# Side-chain choices in a minibinder against NAD-dependent dehydratase

The target was an NAD-dependent dehydratase.

Target sequence: MSRILIAGSTGLVGRHVLERLLADDRFVQVVAPTRRPLAPHPKLSNPIVDYDALPLDAPWWEVDAAISTLGTTLAQAGSREAFRAIDHGYTLAIARAVRDRGATRFGLNSALGANTGSRSFYLRTKGEIEHDIEAIGFVSLVIVRPGLLGGERAEARTAEGIGLFVAKVMGPLLPPKWRISQATRVAAALVDGVAKGLPGRLVVSSEELA

Starting binder sequence: DDDDLREIKSVIVFLLYVLLDAIYDRYNGGDSGFELPDPFIDLRAKVADLHYDLQYADYYDFD

Co-folded model of the target and the binder:
Amino acid sequence: MSRILIAGSTGLVGRHVLERLLADDRFVQVVAPTRRPLAPHPKLSNPIVDYDALPLDAPWWEVDAAISTLGTTLAQAGSREAFRAIDHGYTLAIARAVRDRGATRFGLNSALGANTGSRSFYLRTKGEIEHDIEAIGFVSLVIVRPGLLGGERAEARTAEGIGLFVAKVMGPLLPPKWRISQATRVAAALVDGVAKGLPGRLVVSSEELA
Amino acid sequence: DDDDLREIKSVIVFLLYVLLDAIYDRYNGGDSGFELPDPFIDLRAKVADLHYDLQYADYYDFD
């Protein structure tokens, strides 16, 4: 029976992670720090935070495990600096805060192609957070690297559209790593991986998420 | 509508990225001795950034 923190619970993957955690009896408490309130739930602790001034003395950092699905886009962030502050900076701060208070298990939502040497700003930033989380020294680290994300919005809008064409007709022609990674499967991989807590570093590839 | 146009753009950018990535994988990981030119590597990186920005526009939220 574990206490777990989820950062990024309002995004596509994060919503599915939160839903799974609240329904999962392996977790007795779910801490979801957010800027705006979530719907209440008996298992949910939902501290309202400023990510630029995290309250490091707060008791709710005392969890056994944490998952980050934090992220943004360059368009949403408005600059590379703002993107990195959210995608790398806030995630690392969360990971350090829970580790300092005893967490031994961490799950990270990353991306296919994440690499510290990438010329892609996005994939380099993802590679750097993977590297820096690993250096923290969690006993168990699960890294999930989805490629082409599928989810509620994309599937609903593309039920008869171009995205469905790509999935049905082009899918067998695409390399396996580029098949759709369903958001529910990404969430399941993160939650189940952290619940198992196998020692060491485990990477769940985009092929395994199809 | 604007959502359909964004979907079309996202698919086109995705397929371009898959093509550039396949070329990259063929030459970057092989024993060919051929190095891909910097403009190609830069193009692949820019298309990757655009792909993820378009694909994930409504998928990320940190609130």

All structures and binding effects described here were computed rather than measured, so experiments might show something different.

## The end of helix 2 and the C-terminal loop

The first variant, A57L, left predicted binding about the same. Binder Ala57, near the end of helix 2, hydrogen-bonded through its backbone to target Gln76. Leucine kept that bond and also rested against the glutamine, but the added contact brought no clear benefit, and the starting design remained the baseline.

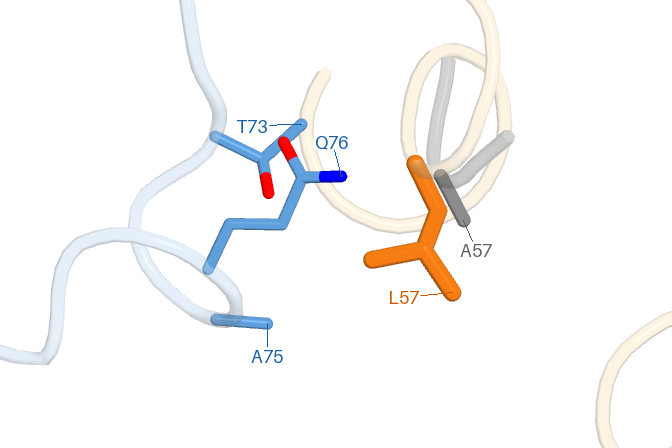
A57L is shown beside target Thr73, Ala75 and Gln76, with the old side chain in gray, the new one in orange and the target's residues in blue. These views use one predicted model apiece and draw its polar contacts as dashes; the text goes by what most predictions agree on, which may be fewer bonds.

With D63N, at the binder's C terminus, predicted binding was stronger. The aspartate had formed salt bridges with target Arg35 and Arg36. Asparagine gave these up but kept the hydrogen bonds to the arginines' backbone, packed against target Thr10 and Thr34, and bonded through its own backbone to target Arg35 and Tyr51. Nearby, binder Asp61 picked up a salt bridge to target Arg36. An amide can both donate and accept hydrogen bonds, which may have suited this loop better than another negative charge. D63N joined the baseline.

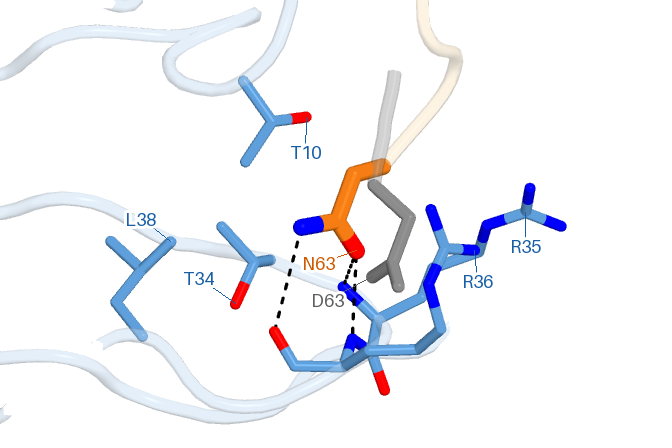
D63N is shown with target Thr10, Thr34, Arg35, Arg36 and Leu38.

D61L, in the same binder loop, sent computed binding down. Binder Asp61 had hydrogen-bonded to and packed against target Thr10 while pairing with target Arg36. Leucine retained only the bond from its backbone to that threonine, and binder Asn63 lost some of its contacts too. A hydrocarbon side chain probably had little to offer such polar surroundings, and the aspartate stayed.

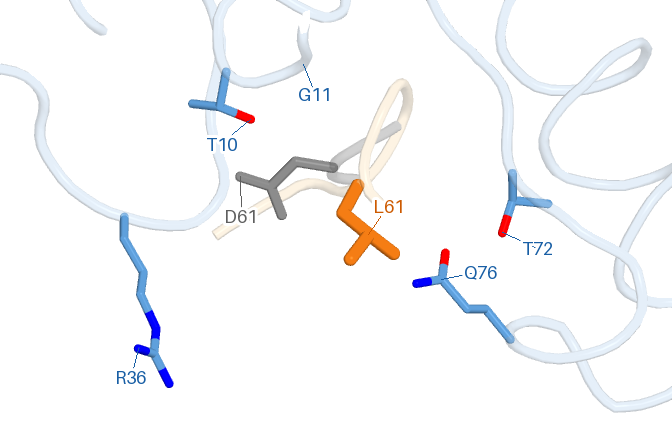
D61L appears among target Thr10, Gly11, Arg36, Thr72 and Gln76.

## Helix 1 and the patch around target Trp178

The next substitution was H51F in helix 2, and the modelled interface improved. Histidine had only grazed target Leu148 and Trp178, whereas phenylalanine packed against both. Binder Leu15 also gained contact with target Met170. The larger, nonpolar ring probably filled out a hydrophobic cluster to which binder Phe14 already contributed from helix 1. H51F was carried forward with D63N.

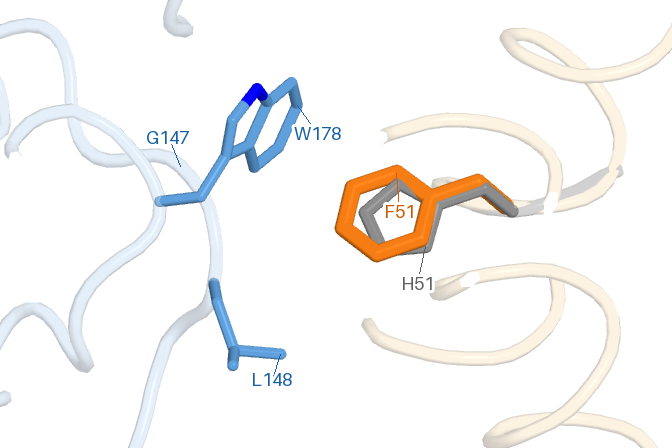
H51F is shown next to target Gly147, Leu148 and Trp178.

Computed binding was essentially unchanged by S10R in helix 1. Neither serine nor the much longer arginine made a lasting contact with the target, so the new charge apparently found no partner. The baseline kept its serine.

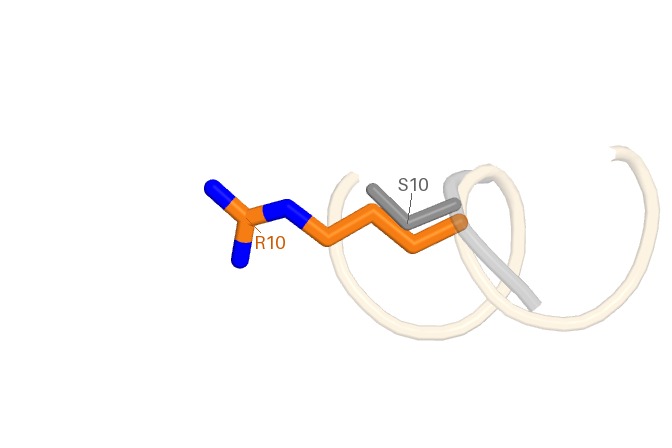
S10R is shown with no target residue close enough to be drawn.

Y17W, further along that helix, gave weaker predicted binding. Binder Tyr17 had lain against target Trp178; tryptophan did so too and also reached target Leu123. Binder Leu15 lost its contact with target Met170, but other contacts appeared, so the interactions did not clearly explain the decline. Tyrosine was retained.

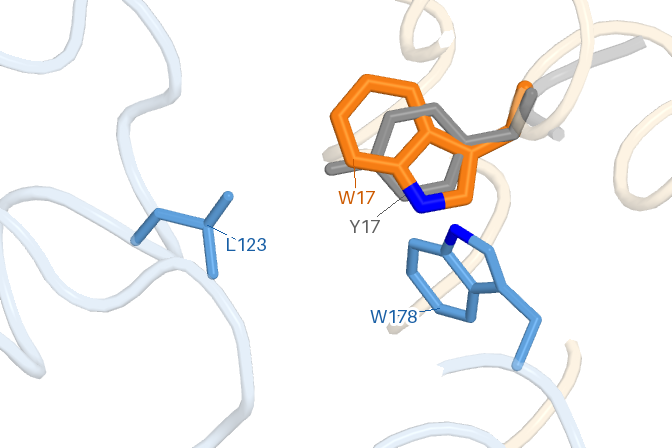
Y17W is drawn with target Leu123 and Trp178.

## Helix 2 and the target loops around it

The D58E variant made no appreciable difference to the modelled interface. In the baseline, binder Asp58 sat at the edge of contact with target Arg153, and the longer glutamate reached it to pack and form a salt bridge. Ion pairs often gain little once the cost of shedding water and ordering flexible side chains is paid, which may have applied here. The substitution was not kept.

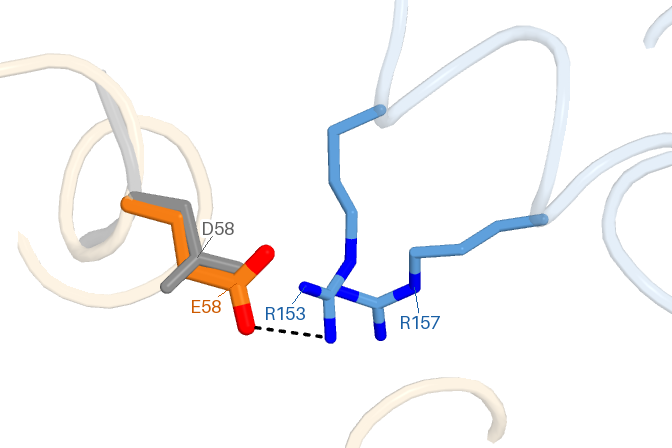
D58E is shown near target Arg153 and Arg157.

After Y52F, predicted binding held about level. Removing the hydroxyl of binder Tyr52 removed its hydrogen bond to the backbone of target Leu112, while the ring still lay against target Ala111, Tyr122 and Leu123. This suggested that the bond was dispensable as long as the aromatic packing survived. The baseline was left as it was.

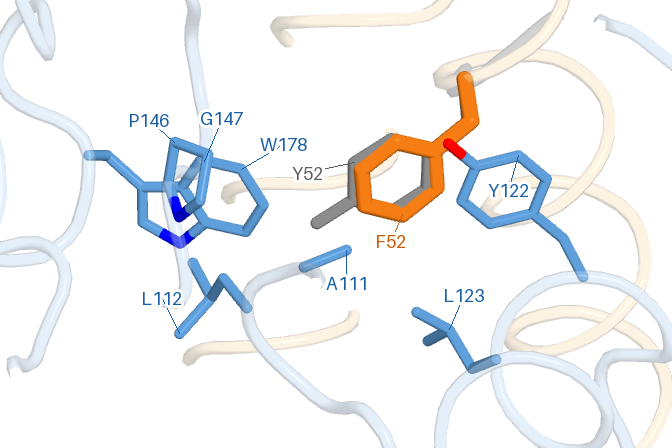
Y52F is shown amid target residues including Ala111, Leu112, Tyr122 and Leu123.

When D49E was introduced, the modelled interface deteriorated. Binder Asp49 had hydrogen-bonded to target Ser120 and to the backbone of target Phe121 and Tyr122. Glutamate gained a salt bridge with target Arg80 and contact with target Leu74, but of those hydrogen bonds it kept only the link to Phe121. The extra methylene probably pushed the carboxylate out of a site that fitted the shorter acid, and aspartate remained.

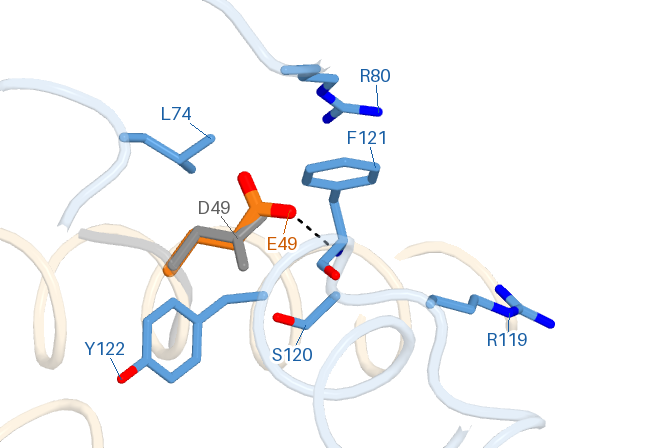
D49E appears with target Leu74, Arg80, Arg119, Ser120, Phe121 and Tyr122.

Y56N replaced a large ring with a small amide, and computed binding went up. Binder Tyr56 had hydrogen-bonded to the backbone of target Gly147 and leaned on target Leu149. Asparagine took different partners, bonding to the backbone of target Thr72 and to target Tyr122, against which it also packed. A short polar group linking these target loops may have fitted more comfortably than the ring. Contacts shifted in helix 1 as well, where binder Glu7 gained a salt bridge with target Arg153. The baseline now carried H51F+Y56N+D63N.

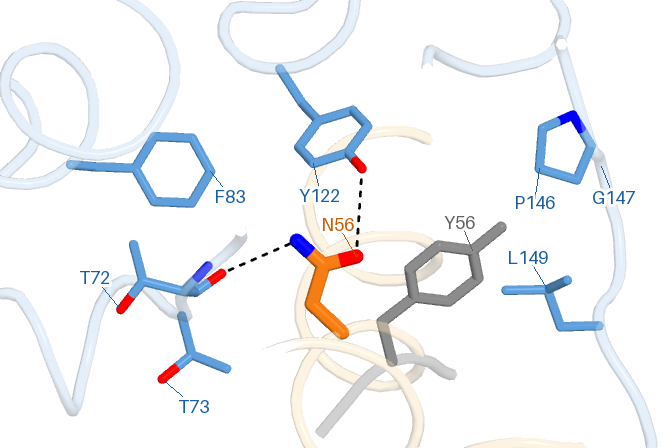
Y56N is shown among target residues including Thr72, Tyr122, Gly147 and Leu149.

Predicted binding was far weaker with D53T, a helical turn away. Binder Asp53 had fitted against target Thr73 and Leu74 and hydrogen-bonded to the leucine's backbone. Threonine lost the bond and only brushed this loop. Binder Asn56 also lost its bond to target Thr72 and its packing against target Tyr122, suggesting that the aspartate helped position its neighbors. The variant was set aside.

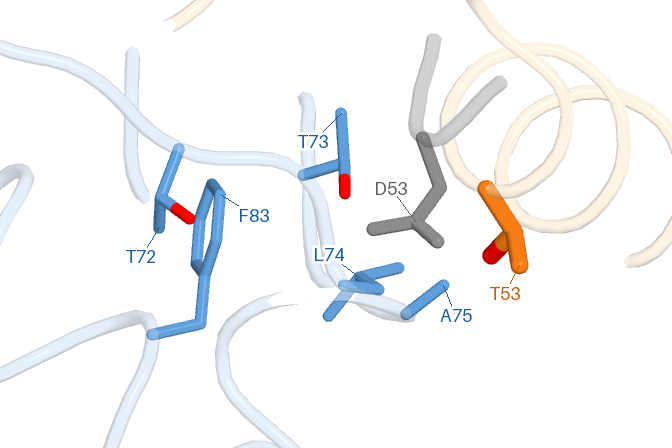
D53T is drawn beside target Thr72, Thr73, Leu74, Ala75 and Phe83.

D53V, at the same position, took computed binding sharply down. Valine still touched target Leu74, but it lost the packing against target Thr73 and had no polar group to bond with the loop's backbone. Both replacements were uncharged and branched at the beta carbon, so the missing carboxylate, an awkward shape in a helix, or both could have been responsible. The baseline kept Asp53.

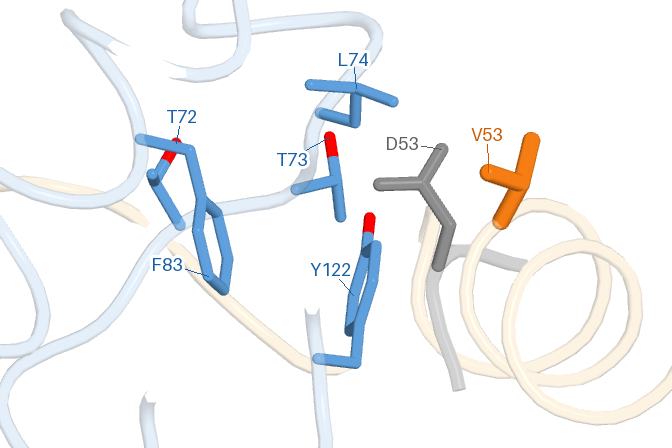
D53V is drawn beside target Thr72, Thr73, Leu74, Phe83 and Tyr122.

With Y52W, the modelled interface was neither clearly better nor worse. Tryptophan preserved the tyrosine's packing against target Ala111, Tyr122 and Leu123 and extended it to target Leu112 and Gly147, but lacked the hydrogen bond to the Leu112 backbone. Together with Y52F, this pointed to a site that accepted aromatic rings of different sizes without rewarding extra bulk. Tyrosine stayed.

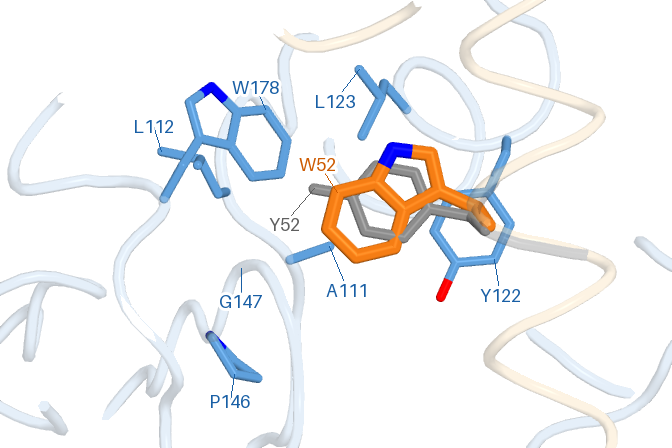
Y52W is shown with target residues including Ala111, Leu112, Tyr122, Leu123 and Gly147.

A48T, also in helix 2, made predicted binding weaker. Binder Ala48 had scarcely reached target Ser120 and Leu123, and threonine pressed against both. Further along the helix, however, binder Tyr59 lost its packing and backbone hydrogen bond with target Val13. The added bulk may have changed how the helix was seated, so that a local gain came at a distant cost. Alanine was retained.

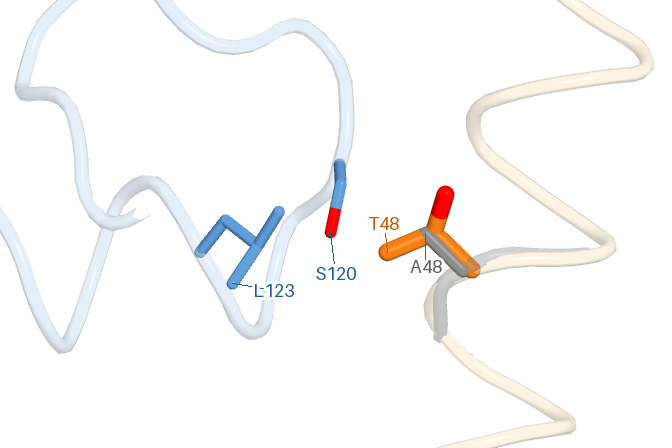
A48T appears next to target Ser120 and Leu123.

## Contacts near the binder's termini

Computed binding went down with F62H in the C-terminal loop. Binder Phe62 had nestled against target Arg35, Thr72, Gln76 and Ile86, while its backbone hydrogen-bonded to target Arg35 and Gly71. Histidine was left with only a glancing contact to target Gln76, and binder Tyr59 again lost its hold on target Val13. The smaller, more polar ring probably anchored the loop less well, and it was not adopted.

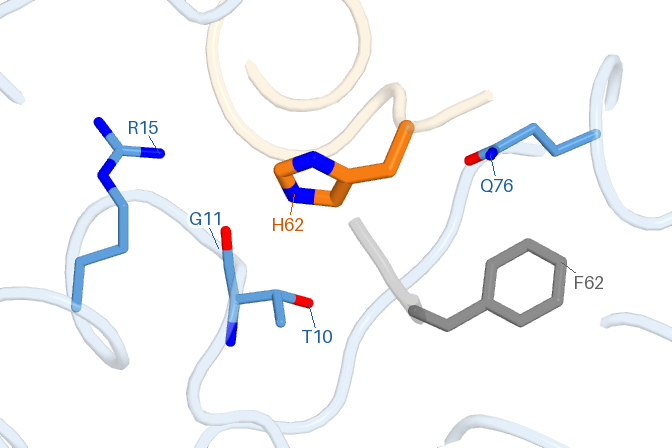
F62H is shown with the old binder laid onto the new pose, near target Thr10, Gly11, Arg15 and Gln76.

E7A, early in helix 1, left predicted binding much as it was. Binder Glu7 had formed salt bridges with target Arg153 and Arg157, touched target Ala159 and bonded to the backbone of target Gly163. Alanine lost all of this and merely skimmed target Gly161. Despite looking well connected, the glutamate apparently contributed little on balance. The baseline did not change.

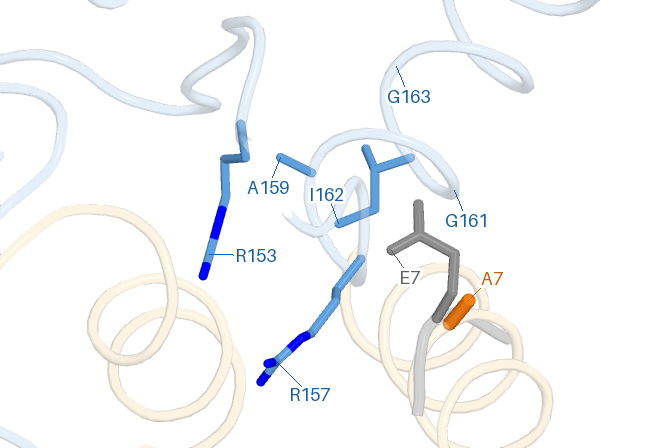
E7A is shown with target Arg153, Arg157, Ala159, Gly161, Ile162 and Gly163.

## The interface as a whole

The best design overall carried H51F+Y56N+D63N. Its predicted binding was far stronger than that of the starting design, and its interface was modelled with confidence.

Final binder sequence: DDDDLREIKSVIVFLLYVLLDAIYDRYNGGDSGFELPDPFIDLRAKVADLFYDLQNADYYDFN

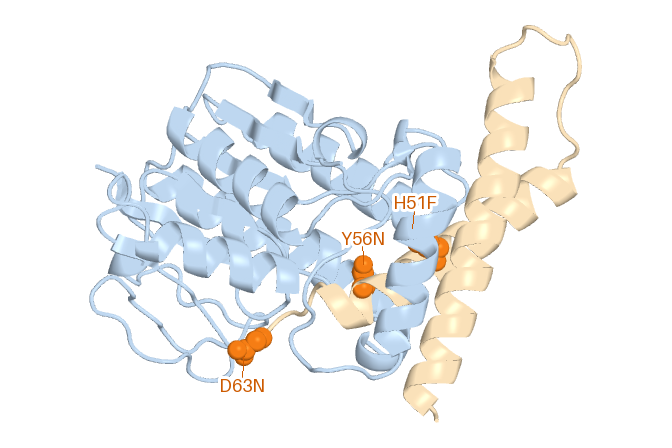
The whole final complex is shown with the target in pale blue, the binder in pale orange and the side chains that differ from the start as orange spheres.

On helix 2, the predictions favored short polar side chains that met the backbone of target loops. Binder Asp53, against target Leu74, was the most sensitive position tested. Aspartate was preferred to glutamate at binder position 49, beside target Ser120 to Tyr122, and asparagine to tyrosine at position 56, between target Thr72 and Tyr122. In the C-terminal loop, binder Asp61 and Asn63 were the preferred partners for target Thr10 and its neighbors Arg35 and Arg36.

The predictions also favored nonpolar rings at particular sites: binder Phe51 against target Leu148 and Trp178, and binder Phe62 near target Ile86. Binder position 52 accepted tyrosine, phenylalanine or tryptophan. Binder Phe14, Tyr59 and Tyr60 packed broadly in the final model, and binder acids paired with target Arg119 and Lys177, but no variant tested their importance.

The changes to avoid, according to the predictions, were threonine or valine at binder position 53, a longer acid at 49, extra bulk at 17 or 48, leucine at 61 and histidine at 62. The substitutions tried at binder positions 7, 10, 57 and 58 were tolerated without benefit. Added salt bridges or contact area alone were poor guides to computed binding, which favored closely fitted polar groups along the target's loops and phenylalanine against its hydrophobic patches.